# Designing a minibinder against a bacterial 3-oxoacyl-[acyl-carrier-protein] reductase

The surface covered by the binder consisted mostly of loops, flanked by short stretches of helix, and mixed exposed nonpolar side chains with polar and charged ones. It belonged to 3-oxoacyl-[acyl-carrier-protein] reductase, an enzyme of bacterial fatty acid synthesis. All structures and outcomes described here were computed, and none was measured.

Target sequence: MTTDETTQEIALITGASRGIGRSIAAHLAGPGRFVYINYQSNETAAKETLAAVNAAGGDGALLPFDVTDAEAVNAAVKQVIKEKGGVDILVNNAGIKKDMLMVMMKKESWQDVLDTNLTGFYNVTKPVVKKMLSKHKGRIINITSTSGQTGQAGQVNYSASKAGLIGATKALAREIASRNITVNAVAPGFIETEMTEDLSEKQLAQIEQTVPAGRLGKPEEVAATVAFLCTPEAAYITGQVIGINGGIC

Starting binder, 66 residues: SELLRRAREVASSSSLSDEEQEERFQEIAEELEEKYGGLGSEGYSLMNFPEFREFARIYYRWLASR

Backbone model:
């Protein structure tokens, strides 16, 4: 391994083509970091994230896979290990919502959300963490949600999946802390996206009234916390759930 | 709204069986999820949309009357 390879930190962000994932990729970017931008299908959006990584002074590459496809995930992680020696920073951000009243929720919607948000974490983290253990170095950040902390009406499936990630975060952290690896959850509340523009002024005002800070959060405010958790100064923070929610909980 | 009008018609129907009314409510709920499910971001729920909350109220009132 060359001197350049031993000094470069390798980041992998799942679901990084837009929103919070894009902002995380951009905030992790910089000299001495290589950022793998995972996306499932929207290559054009993923290229915009790569442009943001480059604009921030970092280097990166696109890495397409569906987190629910364990074979594709294993192949992609094996390739990253071959090319770059492993993943130093893993951000599990890929996820979906299929909201519905419990009494009307189809089993497929229940299963699809668990498969992506919870099993997808397992599929990606298992091969990544094996290499982190051998290197005695790692940062794992799981993007959860206030929905996983408090529950949210219409989200029995999503809340279950995000609460499951909180449990997994705490368990894995305890298991691997002695190997210089931290595992934390970041739990966003109401965060602006491109889709927020489609909400009415009344809908936005109602949400803002429920948030003690009186506004929606920005993707950058989530990403900044993720970036801090990846610093050497955050080495004693592990097994934690850090809410970024303007005071909702 | 057209979806809420349909929900109220289903709830008040004298010609549909309970099972048929349930199926119609399911269809309307899925149309609402298609309409709103991709909107917003982390933290948003279908229940954050007033049209869906009113649909749920119509449905729960119907259930209570069975």
């Amino acid at each position: 391994m060359t001197t350049d390879e031993t000094t470069q930190e390798i980041a992998l962000i799942t679901g990084a083509s837009r929103g919070i994932g894009r902002s995380i990729a951009a905030h992790l970017a910089g000299p001495g970091r290589f950022v793998y931008i995972n996306y499932q299908s929207n290559e054009t959006a993923a290229k915009e994230t790569l442009a943001a990584v480059n604009a921030a002074g970092g280097d990166g590459a696109l890495l397409p896979f569906d987190v629910t496809d364990a074979e594709a995930v294993n192949a992609a992680v094996k390739q990253v290990i071959k090319e770059k020696g492993g993943v130093d920073i893993l951000v599990n951000n890929a996820g979906i919502k299929k909201d519905m009243l419990m009494v009307m929720m189809k089993k497929e919607s229940w299963q699809d959300v668990l498969d992506t948000n919870l099993t997808g974490f397992y599929n990606v983290t298992k091969p990544v963490v094996k290499k982190m253990l051998s290197k005695h170095k790692g940062r794992i950040i799981n993007i959860t949600s206030t929905s996983g902390q408090t529950g949210q009406a219409g989200q029995v499936n999503y809340s279950a999946s995000k609460a499951g990630l909180i449990g997994a975060t705490k368990a894995l952290a305890r298991e691997i802390a002695s190997r210089n690896i931290t595992v934390n959850a970041v739990a966003p509340g109401f965060i602006e996206t491109e889709m927020t523009e489609d909400l009415s002024e009344k809908q936005l005002a109602q949400i803002e009234q429920t948030v003690p800070a009186g506004r929606l959060g920005k993707p950058e405010e989530v990403a900044a916390t993720v970036a801090f958790l990846c610093t050497p100064e955050a080495a004693y923070i592990t097994g934690q759930v850090i809410g970024i929610n303007g005071g909702i909980c | 709204s057209e979806l809420l009008r349909r929900a109220r018609e289903v709830a008040s129907s004298s010609s549909l069986s309970d099972e048929e009314q349930e199926e119609r409510f399911q269809e309307i709920a899925e149309e609402l999820e298609e309409k709103y499910g991709g909107l917003g971001s982390e933290g948003y729920s279908l229940m954050n949309f007033p049209e869906f909350r009113e649909f749920a109220r119509i449905y729960y009132r119907w259930l209570a009357s069975r």

At the start, the binder's second and third helices lay against the target segment from M100 to K106. The loop joining those helices ran past the target's K97, Q152 to Q155, and F190 to I207. Each variant carried one or two swaps in the binder and was compared with the working design, meaning the best design up to that point.

## Y44→K

With Y44→K, the variant was predicted to bind less well than the working design. The tyrosine had rested against the target's F190, L199 and I207, while its backbone hydrogen-bonded to target K97 and Q155. Lysine kept the L199, I207 and K97 contacts but lost the others. A positive charge among nonpolar side chains, close to a target lysine, was a plausible source of the penalty. Y44 stayed.

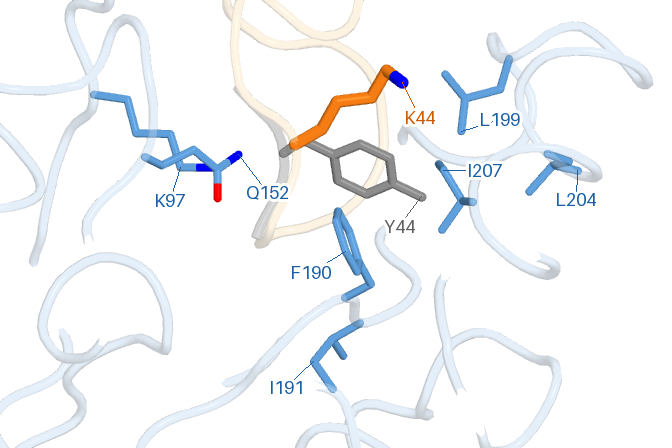
Y44→K near target K97, F190, L199 and I207, with the old side chain gray, the new one orange and target residues blue. In every panel, a dashed line is a polar contact in that particular model; the text goes by what most predictions agree on, which may be fewer bonds.

## S41→Y

For S41→Y, the model indicated essentially unaltered binding. Serine had hydrogen-bonded to the target's K97 and I191 and touched its T193. Tyrosine instead reached a nonpolar patch formed by target F190, L199, I207 and L216. Nearby, binder G40 gained a hydrogen bond to target T196, while binder L39, E42 and F49 each gave up a contact. Gains and losses may have cancelled, and the swap was not kept.

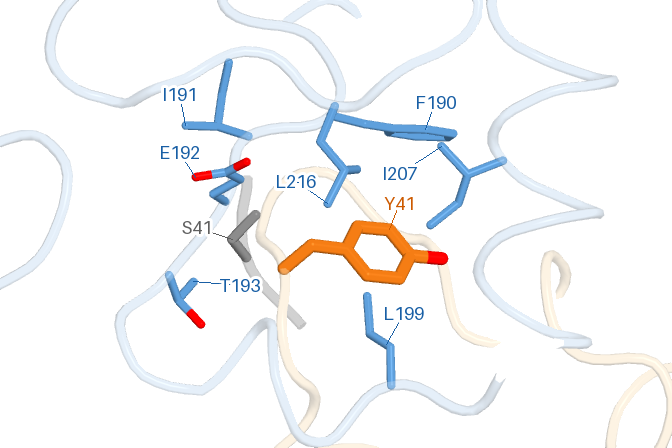
S41→Y beside target F190, L199, I207 and L216.

## F55→I

Between F55→I and the working design, the predicted advantage went to the working design. Phenylalanine, on the third helix, had leaned on the target's M104, whereas isoleucine made no consistent contact with the target. Binder A29 picked up M104, but binder A56 lost target L101. Aromatic rings pair well with methionine, and the shorter, branched side chain probably could not span the gap. F55 was retained.

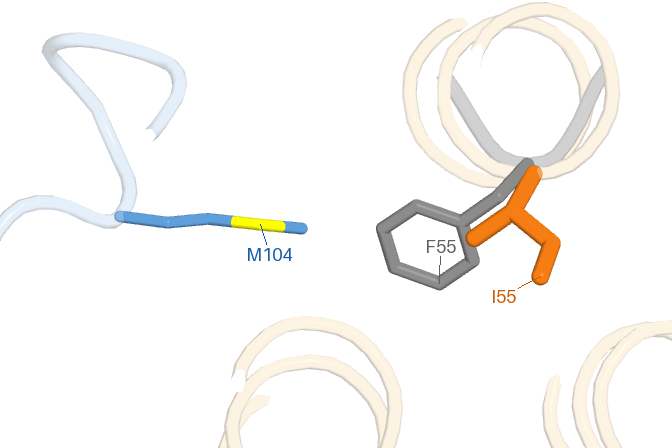
F55→I next to target M104.

## S45→Y + Y59→F

Relative to the working design, S45→Y + Y59→F gave a roughly equivalent binder in the prediction. At position 45, tyrosine still touched target Q152 and Q155, added F190, and traded serine's hydrogen bond to the A153 backbone for one to T146. At position 59, phenylalanine lay against target V103 and M104 just as tyrosine had, so those contacts apparently needed no hydroxyl. Binder G43 lost its bond to target Q152, and binder F52 lost target M100. The two effects could not be separated, and neither swap was adopted.

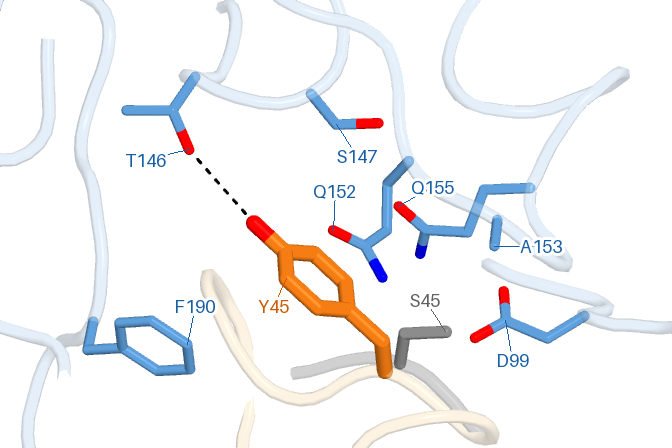
S45→Y among target T146, Q152, A153, Q155 and F190.

## F49→K

Little effect on affinity was expected from F49→K. The ring had contacted the target's L199 and Q203, which lysine only grazed, and binder L39 came away from target D198. This packing seemed to contribute little, perhaps because it lay where a charged side chain could remain in water. The working design was unchanged.

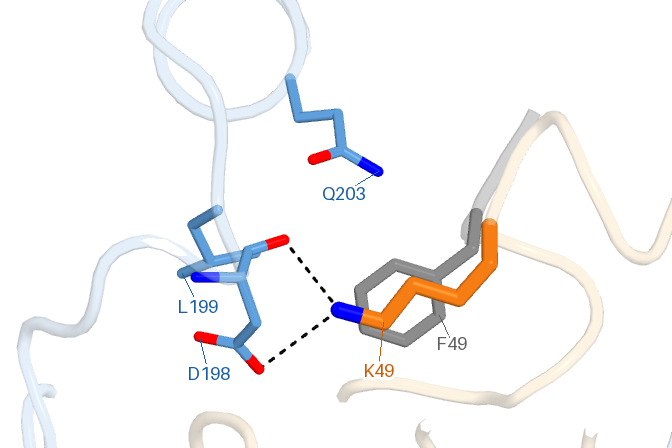
F49→K near target D198, L199 and Q203.

## E42→P + Y44→M

With E42→P + Y44→M, the variant was predicted to roughly match the working design. Glutamate had touched target I20, hydrogen-bonded to Y158 and paired backbone to backbone with I191. Proline replaced all this with a backbone bond to target Q155. Methionine reproduced the contacts of binder Y44, showing that a flexible nonpolar chain could cover the same patch. Binder S41 gained packing against target I191, and binder F52 lost target M100. A tie could have hidden opposing effects, and the pair was set aside.

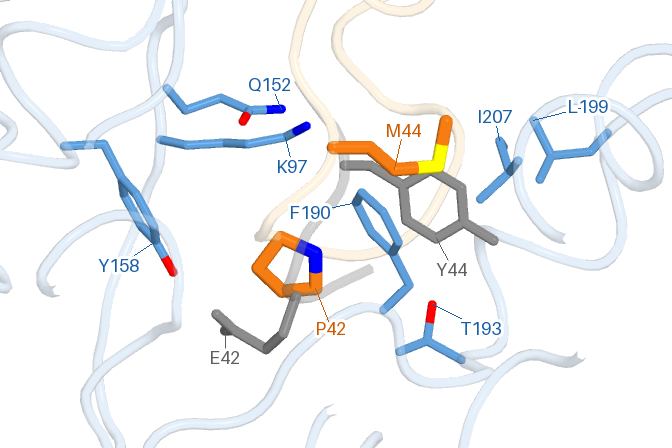
E42→P + Y44→M with target K97, Y158, F190, L199 and I207.

## L46→I

For L46→I, the model indicated improved binding. Both residues lay against the target's D99 and hydrogen-bonded to it through the backbone, so the contacts did not explain the gain. Isoleucine branches closer to the main chain and may have steadied the loop. I46 entered the working design.

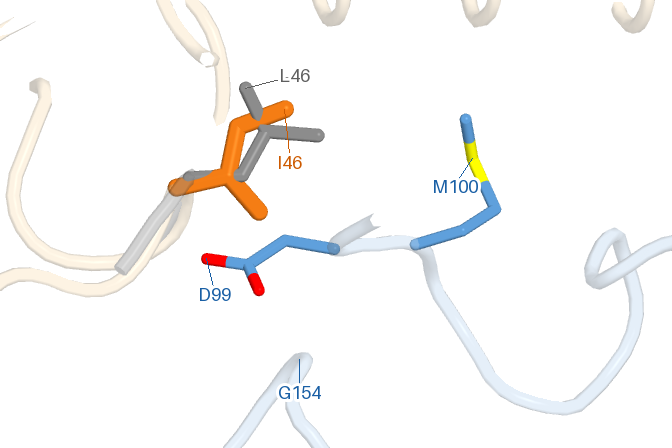
L46→I beside target D99, M100 and G154.

## Y44→T

Y44→T against the working design came out as a near tie in predicted binding. Threonine kept only the backbone bond to target K97, losing the bond to Q155 and the packing with F190, L199 and I207. Since threonine touched less than lysine had yet carried no clear penalty, charge looked a likelier explanation for the lysine result than loss of the ring. The swap was not carried forward.

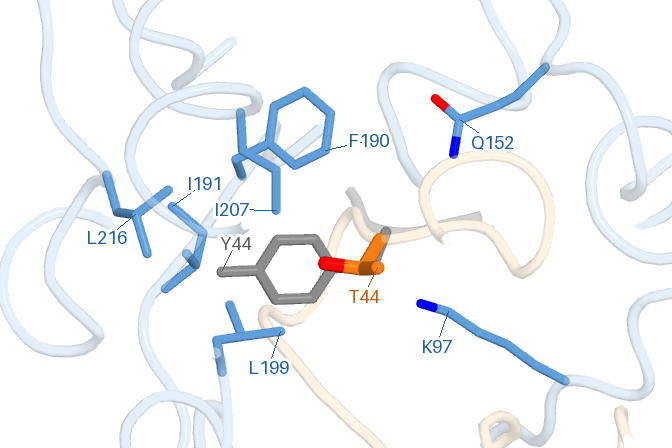
Y44→T near target K97, F190, L199 and I207.

## Y44→M + N48→F

Relative to the working design, Y44→M + N48→F produced a better predicted binder. Methionine retained target K97, L199 and I207, though this time not F190 or Q155. Asparagine 48 had only brushed target Q152 and F190, and phenylalanine made similarly light contact with Q206. Binder E42 gained target T193 and lost its bond to Y158. These changes offered no clear explanation, and neither swap could be credited alone. Both joined I46 in the working design.

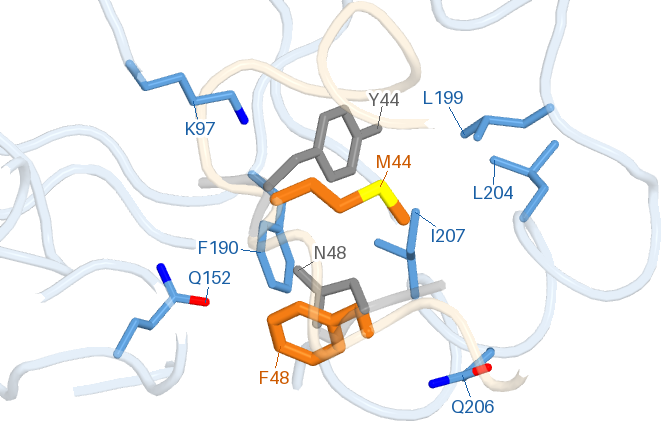
Y44→M + N48→F with target K97, F190, L199, Q206 and I207.

## E42→W

The expected effect of E42→W on affinity was strongly detrimental. Glutamate had sat against the target's I20, I191 and T193, with its backbone paired to I191. Tryptophan lay instead against target D99 and M100, and the binder shifted its pose. Binder S41 and G43 made new bonds to target D99, but the links from binder G40 to target T193 and from binder M44 to target K97 disappeared. The indole was probably too bulky for the original site, and E42 stayed.

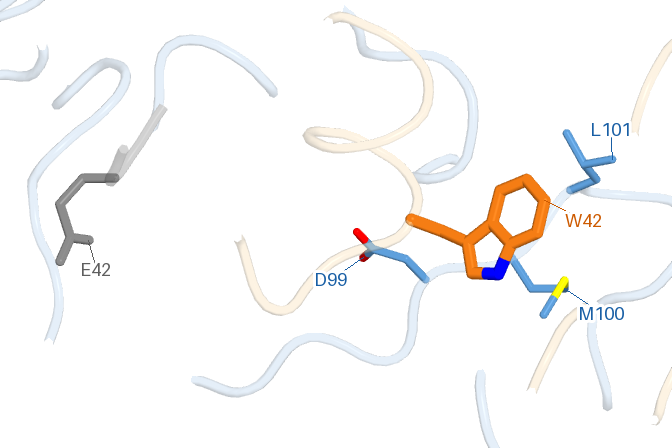
E42→W near target D99, M100 and L101, with the old binder laid onto the new pose.

## G43→V

With G43→V, the working design was predicted to remain the better binder. Glycine's backbone had hydrogen-bonded to target Q152, while valine pressed against target G189 and F190. Its neighbor, binder E42, lost target I20 and I191, including the backbone pairing, and bonded to Q155 and Y158 instead. Glycine fits tight spaces and backbone angles that valine cannot, so the added side chain probably distorted the loop. G43 was kept.

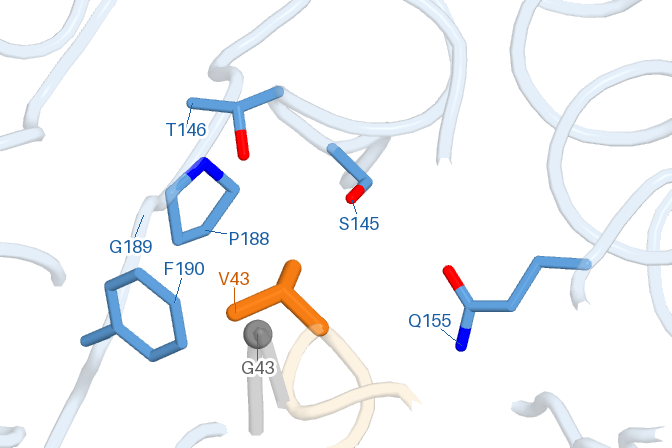
G43→V beside target Q155, G189 and F190.

## F25→Y + F52→L

For F25→Y + F52→L, the model indicated severely impaired binding. Binder F25 had contacted target M104, which tyrosine hardly reached. Binder F52 had covered target M100 and L101, whereas leucine only skimmed M100. Binder A29 gained target M104, and binder E42 lost target T193. Thinner coverage of this nonpolar segment was a likely cause, although the blame could not be assigned to either swap. Both phenylalanines remained.

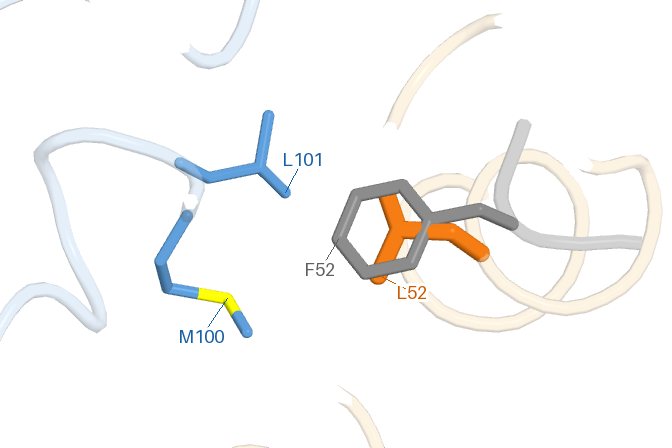
F52→L next to target M100 and L101.

## S41→P

Between S41→P and the working design, the predicted advantage went to the variant. By this stage serine touched only target F190. Proline settled against target I207 and L216, and binder G40 gained a backbone pairing with target M195. Tyrosine had also reached I207 and L216 without benefit in an earlier background, so proline's compactness or its restraint of the backbone may have mattered more than the contact itself. P41 was carried forward.

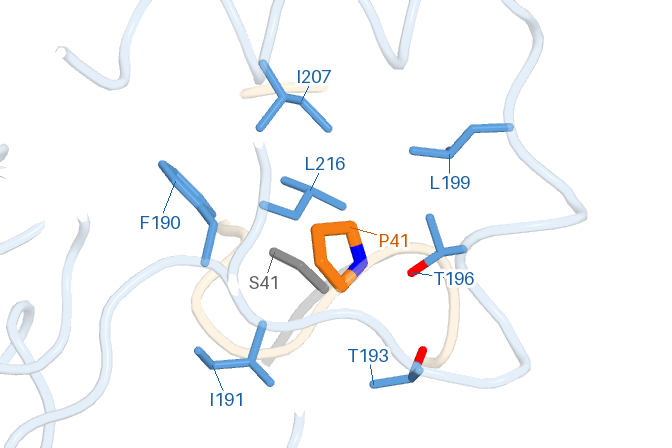
S41→P near target F190, I207 and L216.

## E42→P

Relative to the working design, E42→P made a poorer predicted binder. Proline touched target T193 but lost I20 and I191, including the backbone pairing, for which it has no amide hydrogen to offer. Binder G40 lost its bond to target T193, and binder P41 moved from target L216 to F190. The same swap had been tolerated alongside Y44→M when position 41 was serine, so its cost seemed to depend on context, perhaps on having two consecutive prolines. E42 was retained.

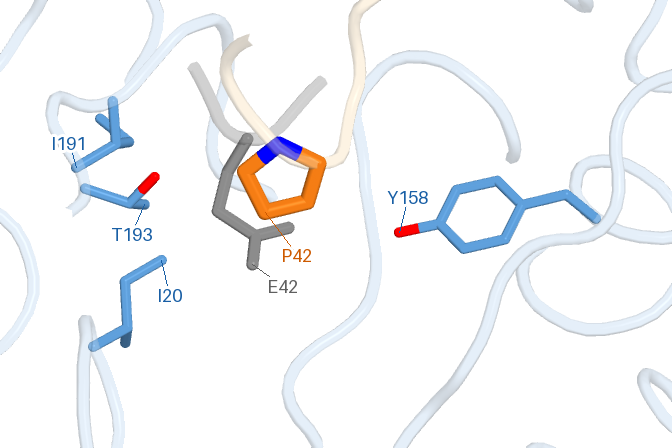
E42→P with target I20, Y158, I191 and T193.

## E33→R

No appreciable effect on affinity was expected from E33→R. Like glutamate, arginine lay against target M100, and it also reached K98, while the salt bridge between binder E30 and target K106 was lost. Both residues have an aliphatic stem, which may have mattered more to M100 than the charge at the tip. The swap was not adopted.

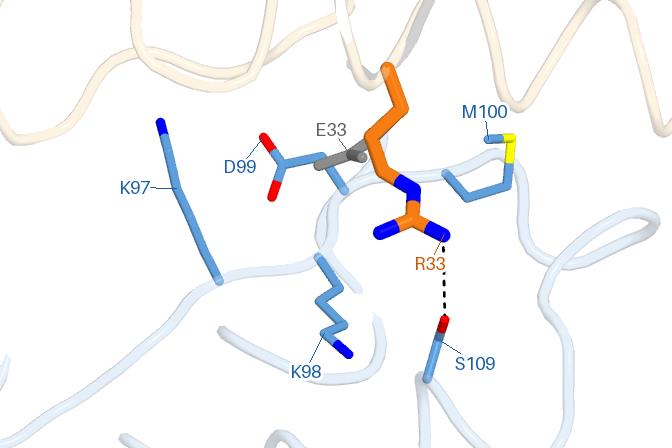
E33→R beside target K98 and M100.

## The final design and what the target favored

The best design overall carried S41→P + Y44→M + L46→I + N48→F. It was predicted to bind far better than the starting binder, with a confidently modelled interface in which binder F48 now rested against target Q203, Q206 and I207.

Final sequence: SELLRRAREVASSSSLSDEEQEERFQEIAEELEEKYGGLGPEGMSIMFFPEFREFARIYYRWLASR

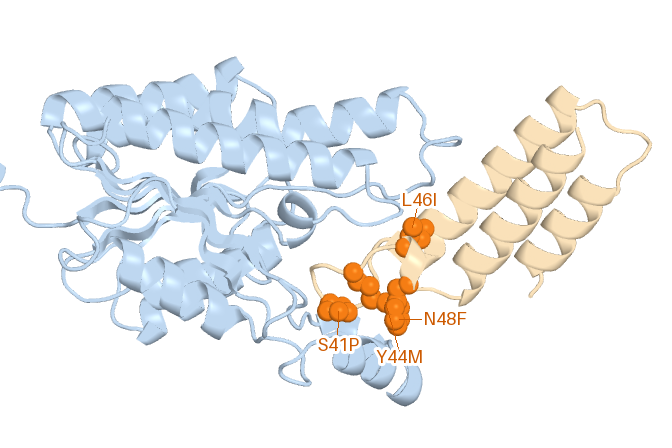
The final complex, with the target pale blue, the binder pale orange and side chains that differ from the start as orange spheres.

The predictions favored two regions of contact. In the first, the binder's helices covered the target's nonpolar M100, L101, V103 and M104 with F52, F55, Y59 and Y60. Large aromatic side chains appeared to suit this surface: isoleucine at binder position 55 was unfavorable, and so, much more strongly, was changing F25 and F52 together.

In the second, the binder's loop made backbone hydrogen bonds to the target's K97, D99, Q152, I191, T193 and M195. Here the predictions favored proline at binder position 41, glutamate at 42, glycine at 43 and isoleucine at 46, with methionine at 44 and phenylalanine at 48 as a pair near target L199 and I207. Binder positions 33 and 49 tolerated a positive charge. The changes to avoid were lysine at 44, tryptophan at 42, a second proline directly after P41, and valine in place of G43.